Target, a DUF7660 family protein from Nocardia alni: MAELEPAEVHDRSEFVVYVHRLAEAVSHSPGDYENIRSGDFLEAAAAWVNDADDFIHSAESEERSERINWPFIATLLTAALVYE

Starting design, a 93-residue minibinder: GVQERFERLKRILREQKRMFNRLRRIVARASKSVQRRFRIKLSLIKPFIDQFEKVIERAEREGPTEEVVELLERMAAVIQRNLRKLEKKIAAQ

Computed backbone of the complex, before any changes:
Amino acid sequence: MAELEPAEVHDRSEFVVYVHRLAEAVSHSPGDYENIRSGDFLEAAAAWVNDADDFIHSAESEERSERINWPFIATLLTAALVYE
Amino acid sequence: GVQERFERLKRILREQKRMFNRLRRIVARASKSVQRRFRIKLSLIKPFIDQFEKVIERAEREGPTEEVVELLERMAAVIQRNLRKLEKKIAAQ
């Protein structure tokens, strides 16, 4: 089965498909995931980003200027809490 | 010193790769339910190990500095903590 990994998400349509599949997985098997309440989910996201920081920064050795757009990520997470 | 800590970090990388591969094999042989539960967690740890390895390889070529060794020690600690948590969760299945 072809399954989209997060690193393989390159555009809006792939992102939407990936997130819908993740939502379906959580809904189908909620016991398989640790952070299914939105508050726990956000706390885990912040904790994970802090752990990932050194790995992200050490990858900067390439001349890649692709930077994480933190304002967009913050907006996305906030919108997801309230969007219907 | 710096060189001795760097040599220890290289051993840690090898140990973490072995542990990761052992856990991956355990999950692959388990039930479909266990595979679904743990595949994502494995996929999030693998890039950290890969990046840790890349930084070690560069330090080997260029000579490790105190700053790079401190970075590597922080990276190793994150990977180790996550591998231990994963191992504990898998063992509890």

The site on the target includes a helical patch of W48, A52 and F55, bordered by acidic D51 and D54. Elsewhere it offers helical R21, L22 and A25, and more acids at E3, E5, D32, E34 and E62. The binder faces it with its second and third helices. All structures here are models, so every effect on binding is a prediction. Each trial is compared with the parent, the best design so far.

## Trial 1

With R36F/R37N, computed binding goes up. Binder R36 only grazes the target, whereas F36 lies against target R21, L22 and A25, plausibly covering nonpolar surface. N37 trades the arginine's salt bridge to target E34 for a hydrogen bond to the target's D32 backbone and packing on its Y33. Either replacement could be responsible, and both enter the parent.

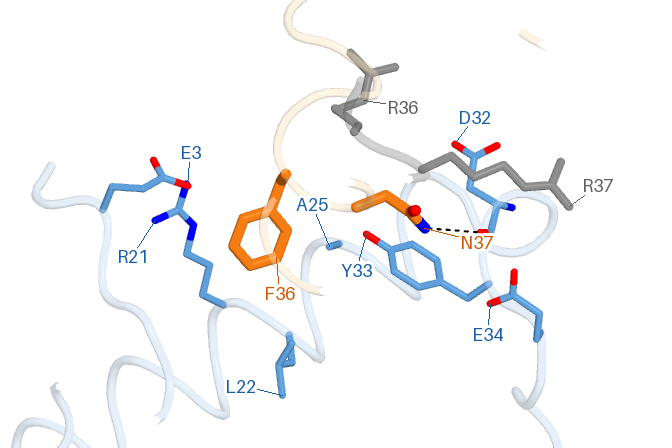
R36F/R37N near target R21, L22, A25, D32, Y33 and E34, with old side chains gray, new ones orange and target residues blue. In every panel, a dashed line is a polar contact in that particular model; the text goes by what most predictions agree on, which may be fewer bonds.

## Trial 2

Q51F/K54L sends computed binding sharply down. Binder F51 still touches target F55, S58 and A59, but its ring cannot make the glutamine's hydrogen bonds to target S58 and E62. L54 also gives up a salt bridge to target E62. This edge appears to suit polar partners. The parent stays.

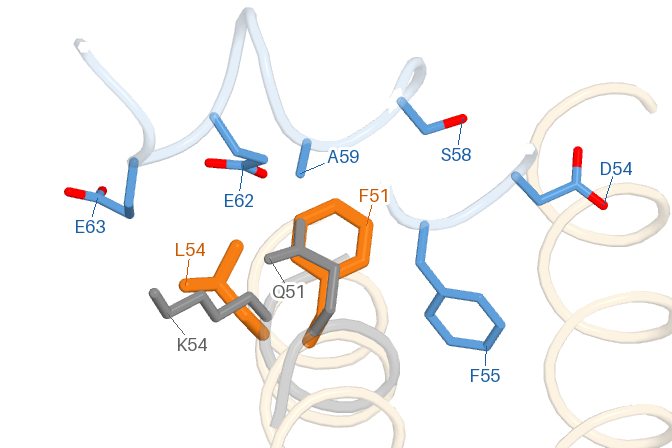
Q51F/K54L beside target F55, S58, A59 and E62.

## Trial 3

Computed binding falls steeply with I40F/R81I. Binder F40 reaches target Y18 as well as L22, but binder F36 and N37 lose packing, suggesting that the ring crowds its neighbours. I81 cannot keep the salt bridge to target D51. Neither is kept.

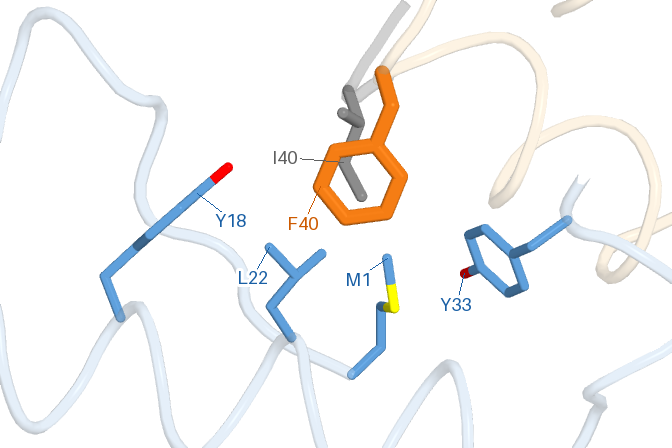
I40F with target Y18, L22 and Y33.

## Trial 4

F48E/I79M lowers computed binding. Binder F48 spans target W48, A52 and F55, while E48 touches only F55 and brings a charge to a nonpolar patch. M79 has only a glancing contact with target F55, where isoleucine sits snugly. The parent is unchanged.

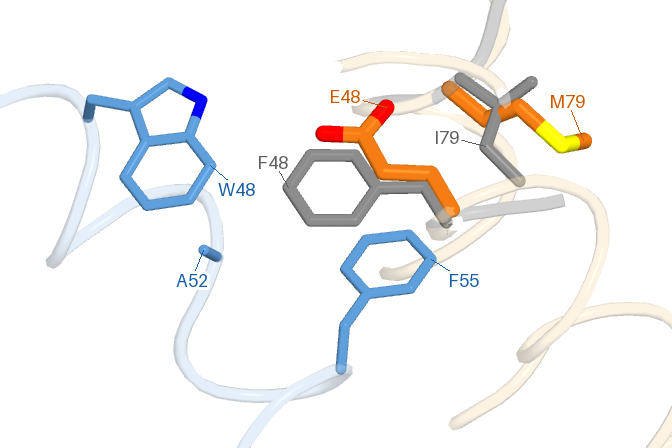
F48E/I79M at target W48, A52 and F55.

## Trial 5

A large drop in computed binding follows F36I/K54P. Binder I36 leaves target R21, L22 and A25 and merely brushes Y33. P54 exchanges the salt bridge to target E62 for contact with E60, and the binder shifts position. Proline lacks a backbone NH and may distort the second helix, compounding the loss of the ring. Both are discarded.

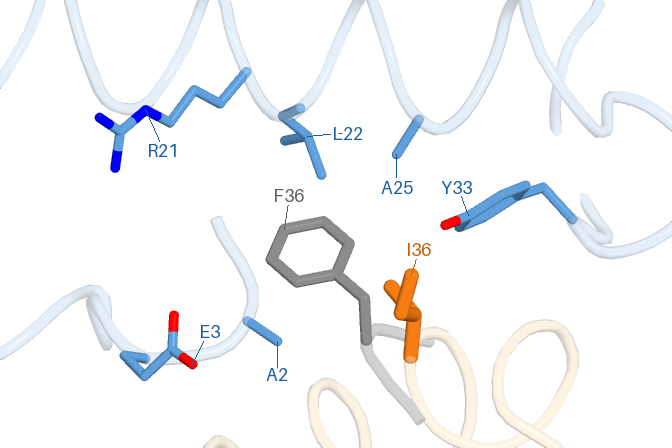
F36I near target R21, L22, A25 and Y33.

## Trial 6

Under F48N/R81Y, computed binding goes down. Small, polar binder N48 keeps target F55 but loses W48 and A52, so even an uncharged substitute seems to cover this patch poorly. Y81 finds no lasting contact in place of the salt bridge to target D51. The parent stands.

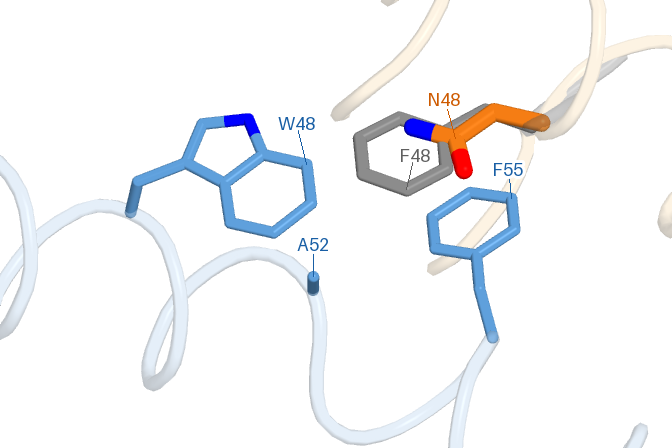
F48N with target W48, A52 and F55.

## Trial 7

K41H/S43T brings computed binding down. Shorter and mostly neutral, binder H41 loses the lysine's salt bridge to target E34. T43 adds target P6 to the serine's contact with E5, but binder R39 and I40 lose packing and Q51 loses its hydrogen bond to target E62. The pair is dropped.

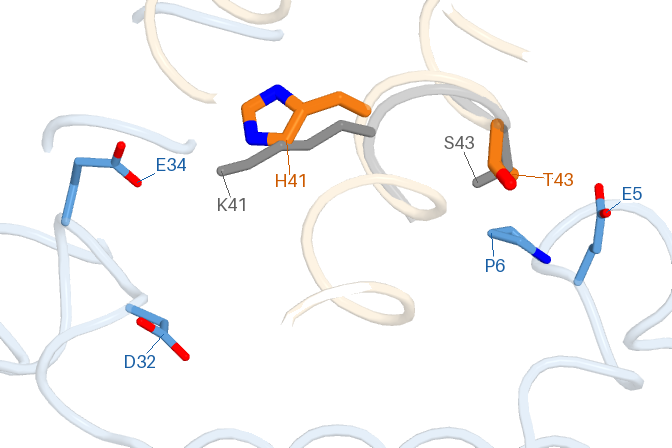
K41H/S43T near target E5, P6, D32 and E34.

## Trial 8

Computed binding holds about level with K54R/R81H. Binder R54 preserves the positive charge and the salt bridge to target E62. H81 loses the bridge to target D51, which suggests that this bridge is dispensable, unless R54 compensates. The parent remains.

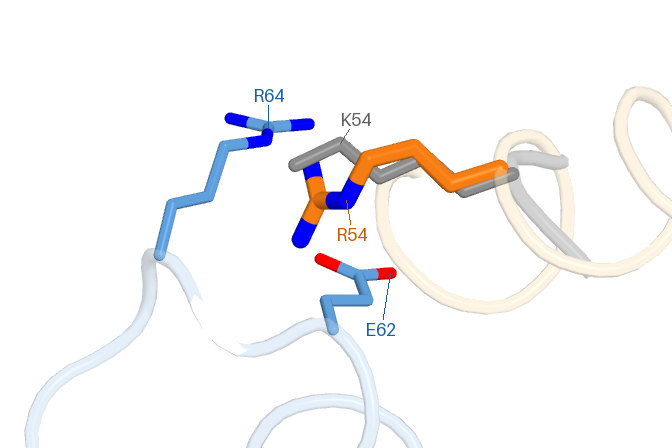
K54R beside target E62 and R64.

## Trial 9

For F48M/M75Y, computed binding goes far down. Binder M48 keeps target W48 and F55 but misses A52. Y75 adds target D54 to the methionine's contact with F55, while binder Q51 loses its hydrogen bond to target E62. Thinner coverage at 48 and a rigid ring at 75 may both spoil the fit. Neither goes forward.

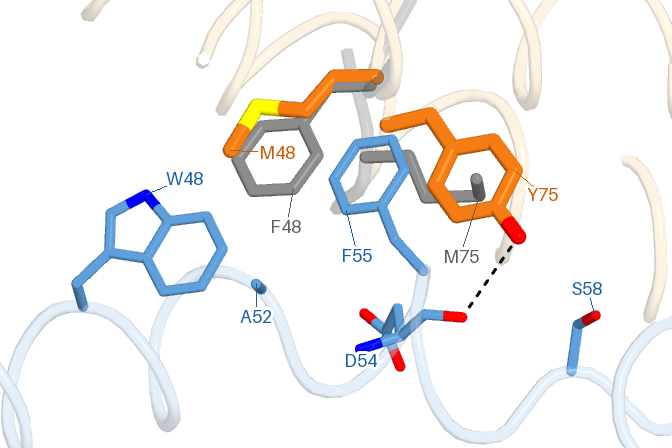
F48M/M75Y around target W48, A52, D54 and F55.

## Trial 10

S33D/R74Y cuts computed binding severely. The model cannot place this binder reliably, so there are no new contacts to interpret. In the parent, binder loop residue S33 has no stable contact and R74 pairs with target D54. Adding an acid and removing a base may be unfavorable against so acidic a site. The parent is retained.

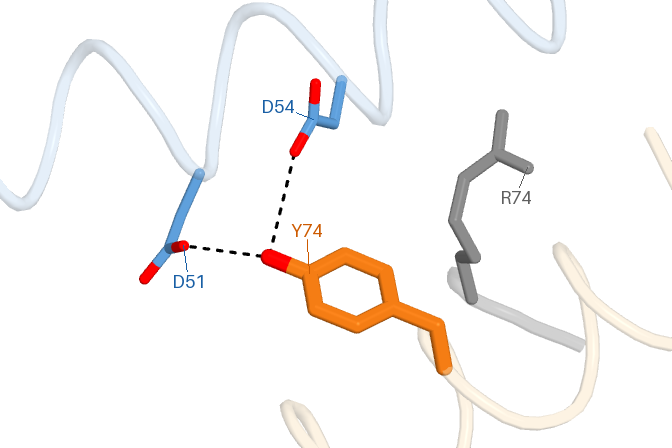
R74Y with target D51 and D54.

## Trial 11

Computed binding declines with K41R/K54G. Binder R41 keeps the salt bridge to target E34 and adds a hydrogen bond to the target's D32 backbone, though binder R39, I40 and K89 lose packing. G54 forfeits the bridge to target E62, and glycine's flexibility may loosen the helix. Both are set aside.

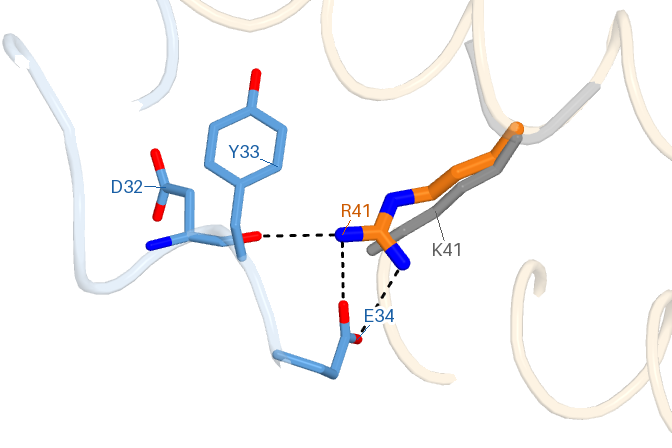
K41R near target D32, Y33 and E34.

## Trial 12

K54T/K89R leaves computed binding essentially unchanged. Binder R89 rests against target E34 and pairs with its charge, just as lysine does. T54 scarcely reaches target E62, so the lost bridge alone probably does not explain the earlier drops involving position 54. The parent stays.

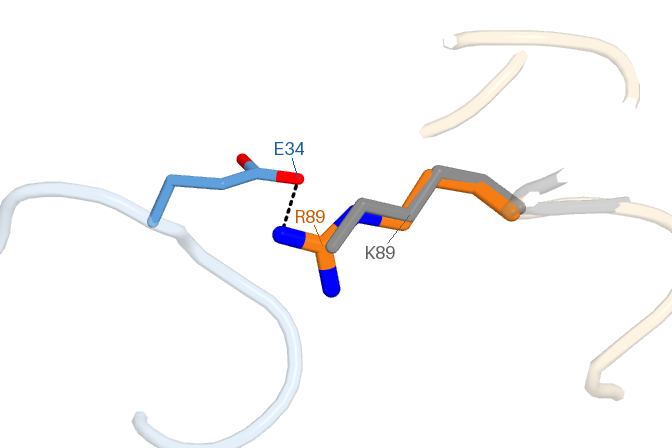
K89R beside target E34.

## Trial 13

With R74Y/R81Y, computed binding drops a long way. Binder Y74 touches target D54 and hydrogen-bonds to the target's D51 backbone, while Y81 has no steady partner. The salt bridges to both acids are gone. Given the level result with R81H, the charge at 74 looks the more important, though it is not tested alone. Neither is kept.

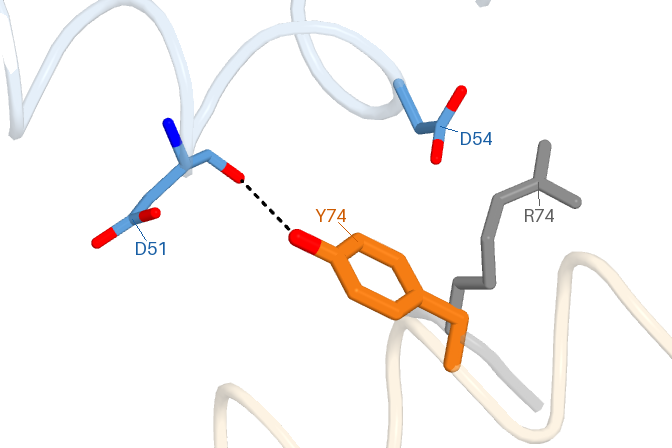
R74Y next to target D51 and D54.

## Trial 14

L71Y/V78Y takes computed binding steeply down. Binder Y71 moves from the leucine's partner, target D54, to F55, adding a backbone hydrogen bond. Y78 touches target D51 as well as the valine's partner, F55. Meanwhile binder Q51 loses its packing on target F55 and its hydrogen bond to E62, suggesting that the rings overfill this space. The parent stands.

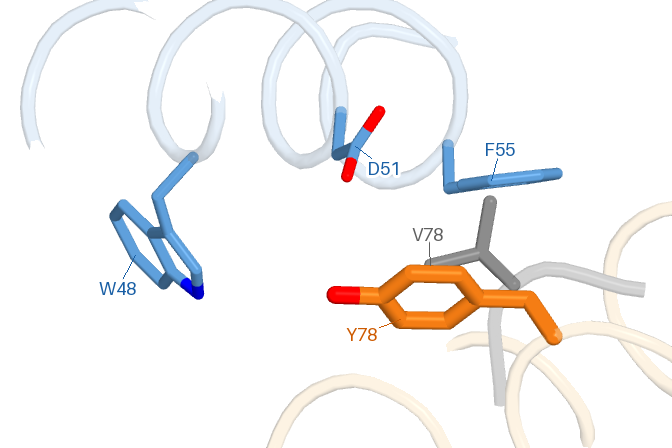
V78Y with target W48, D51 and F55.

## Trial 15

Computed binding is much lower after N37Y/R74H. Binder Y37 spreads over target D32, Y33 and E34 and hydrogen-bonds to E34, but loses the asparagine's bond to the target's D32 backbone. H74 offers target D54 a hydrogen bond and packing in place of a salt bridge, again pointing to the value of charge there. Both are discarded.

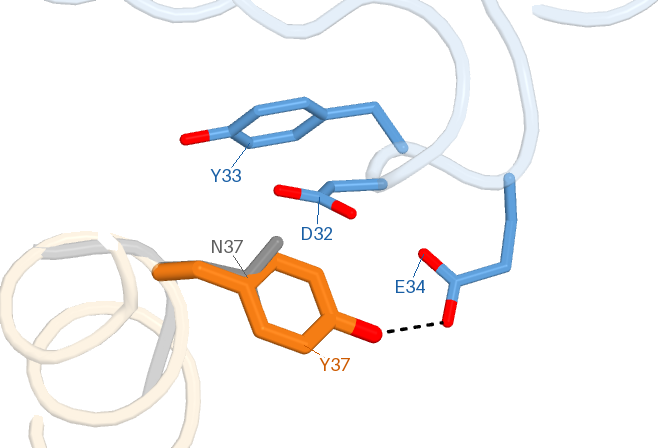
N37Y against target D32, Y33 and E34.

## Trial 16

F48W/R81K makes little difference to computed binding. The binder's new tryptophan covers target W48, A52 and F55, as phenylalanine does, and also reaches D51. K81 maintains the salt bridge to target D51. Preserving aromatic and basic character seems sufficient to match the parent, which remains.

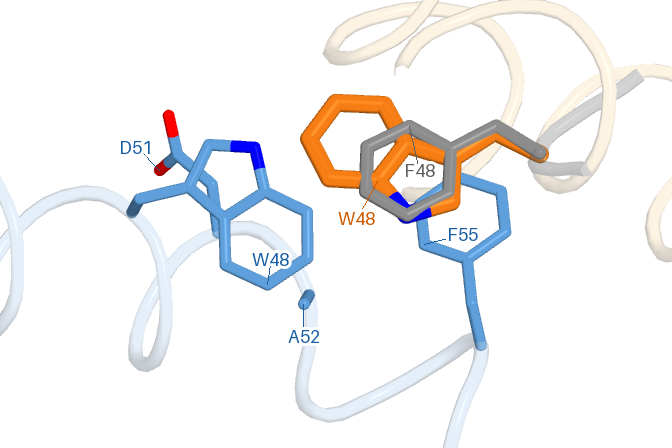
F48W at target W48, D51, A52 and F55.

## Trial 17

Computed binding plunges with F36G/F48I. Without a side chain, binder G36 loses target R21, L22 and A25 and only skims Y33. I48 retains target W48 and F55 but not A52, suggesting that a branched aliphatic group covers less than a ring. The parent keeps both phenylalanines.

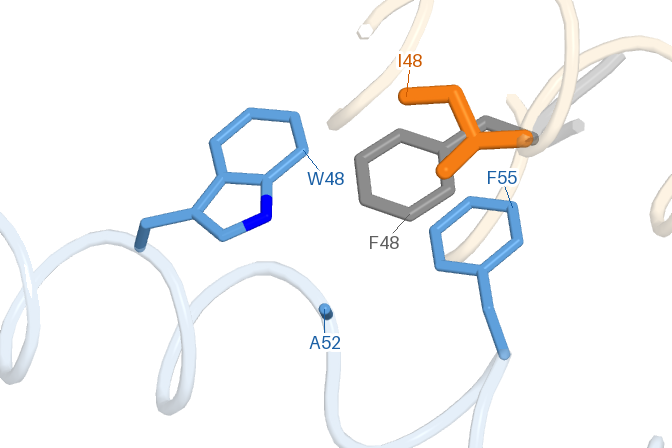
F48I near target W48, A52 and F55.

## Trial 18

With K32P/L71M, computed binding goes up. Longer, flexible binder M71 keeps the leucine's contact with target D54 and extends to S58, and binder M75 now touches target D54 too. Binder position 32 has no stable contact before or after. Proline might stiffen that loop, but the contacts cannot show this, and the two effects are not separated. Both replacements are kept.

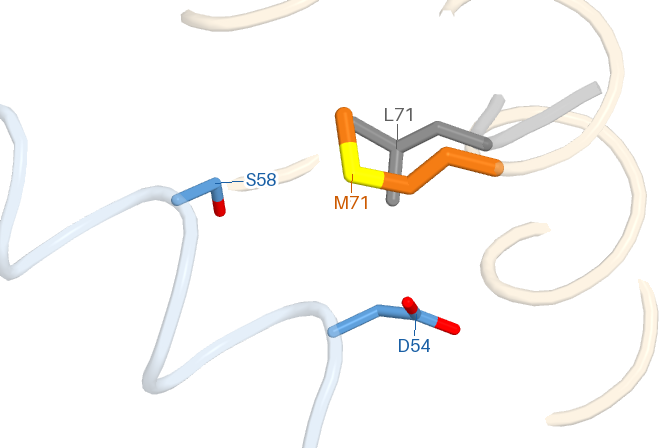
L71M beside target D54 and S58.

## The resulting design

The best design overall is that of trial 18, with K32P/R36F/R37N/L71M relative to the start. Its computed binding is higher than the starting design's, and its interface is modelled with confidence.

Final sequence: GVQERFERLKRILREQKRMFNRLRRIVARASPSVQFNFRIKLSLIKPFIDQFEKVIERAEREGPTEEVVEMLERMAAVIQRNLRKLEKKIAAQ

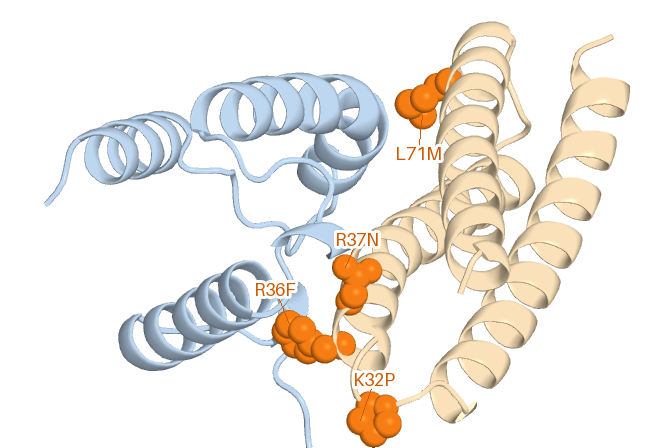
The whole final complex, with the target pale blue, the binder pale orange and side chains that differ from the start as orange spheres.

## What this target wants

The predictions favor aromatic side chains at two binder positions: F36 against target R21 and A25, and phenylalanine or tryptophan at 48 across target W48, A52 and F55. Around them, moderate nonpolar groups fit: binder I40 on target L22, M75, V78 and I79 around target F55, and M71 against target D54 and S58.

At the polar edges, the models favor binder N37 bonding to the target's D32 backbone and binder Q51 bonding to target S58 and E62. Positive charge appears most useful at binder 74, facing target D54, and perhaps at 41, facing target E34. Binder R39 and K89 also pair with target acids, though their charges are never removed. The salt bridges from binder 54 and 81 seem less important.

The predictions argue against losing the ring at binder 36 or 48, adding rings at 40, 51, 71, 74, 75 or 78, and putting proline or glycine at helical position 54. Since every trial changes two residues, these preferences are inferences, firmest where they recur, as at binder 48 and 74.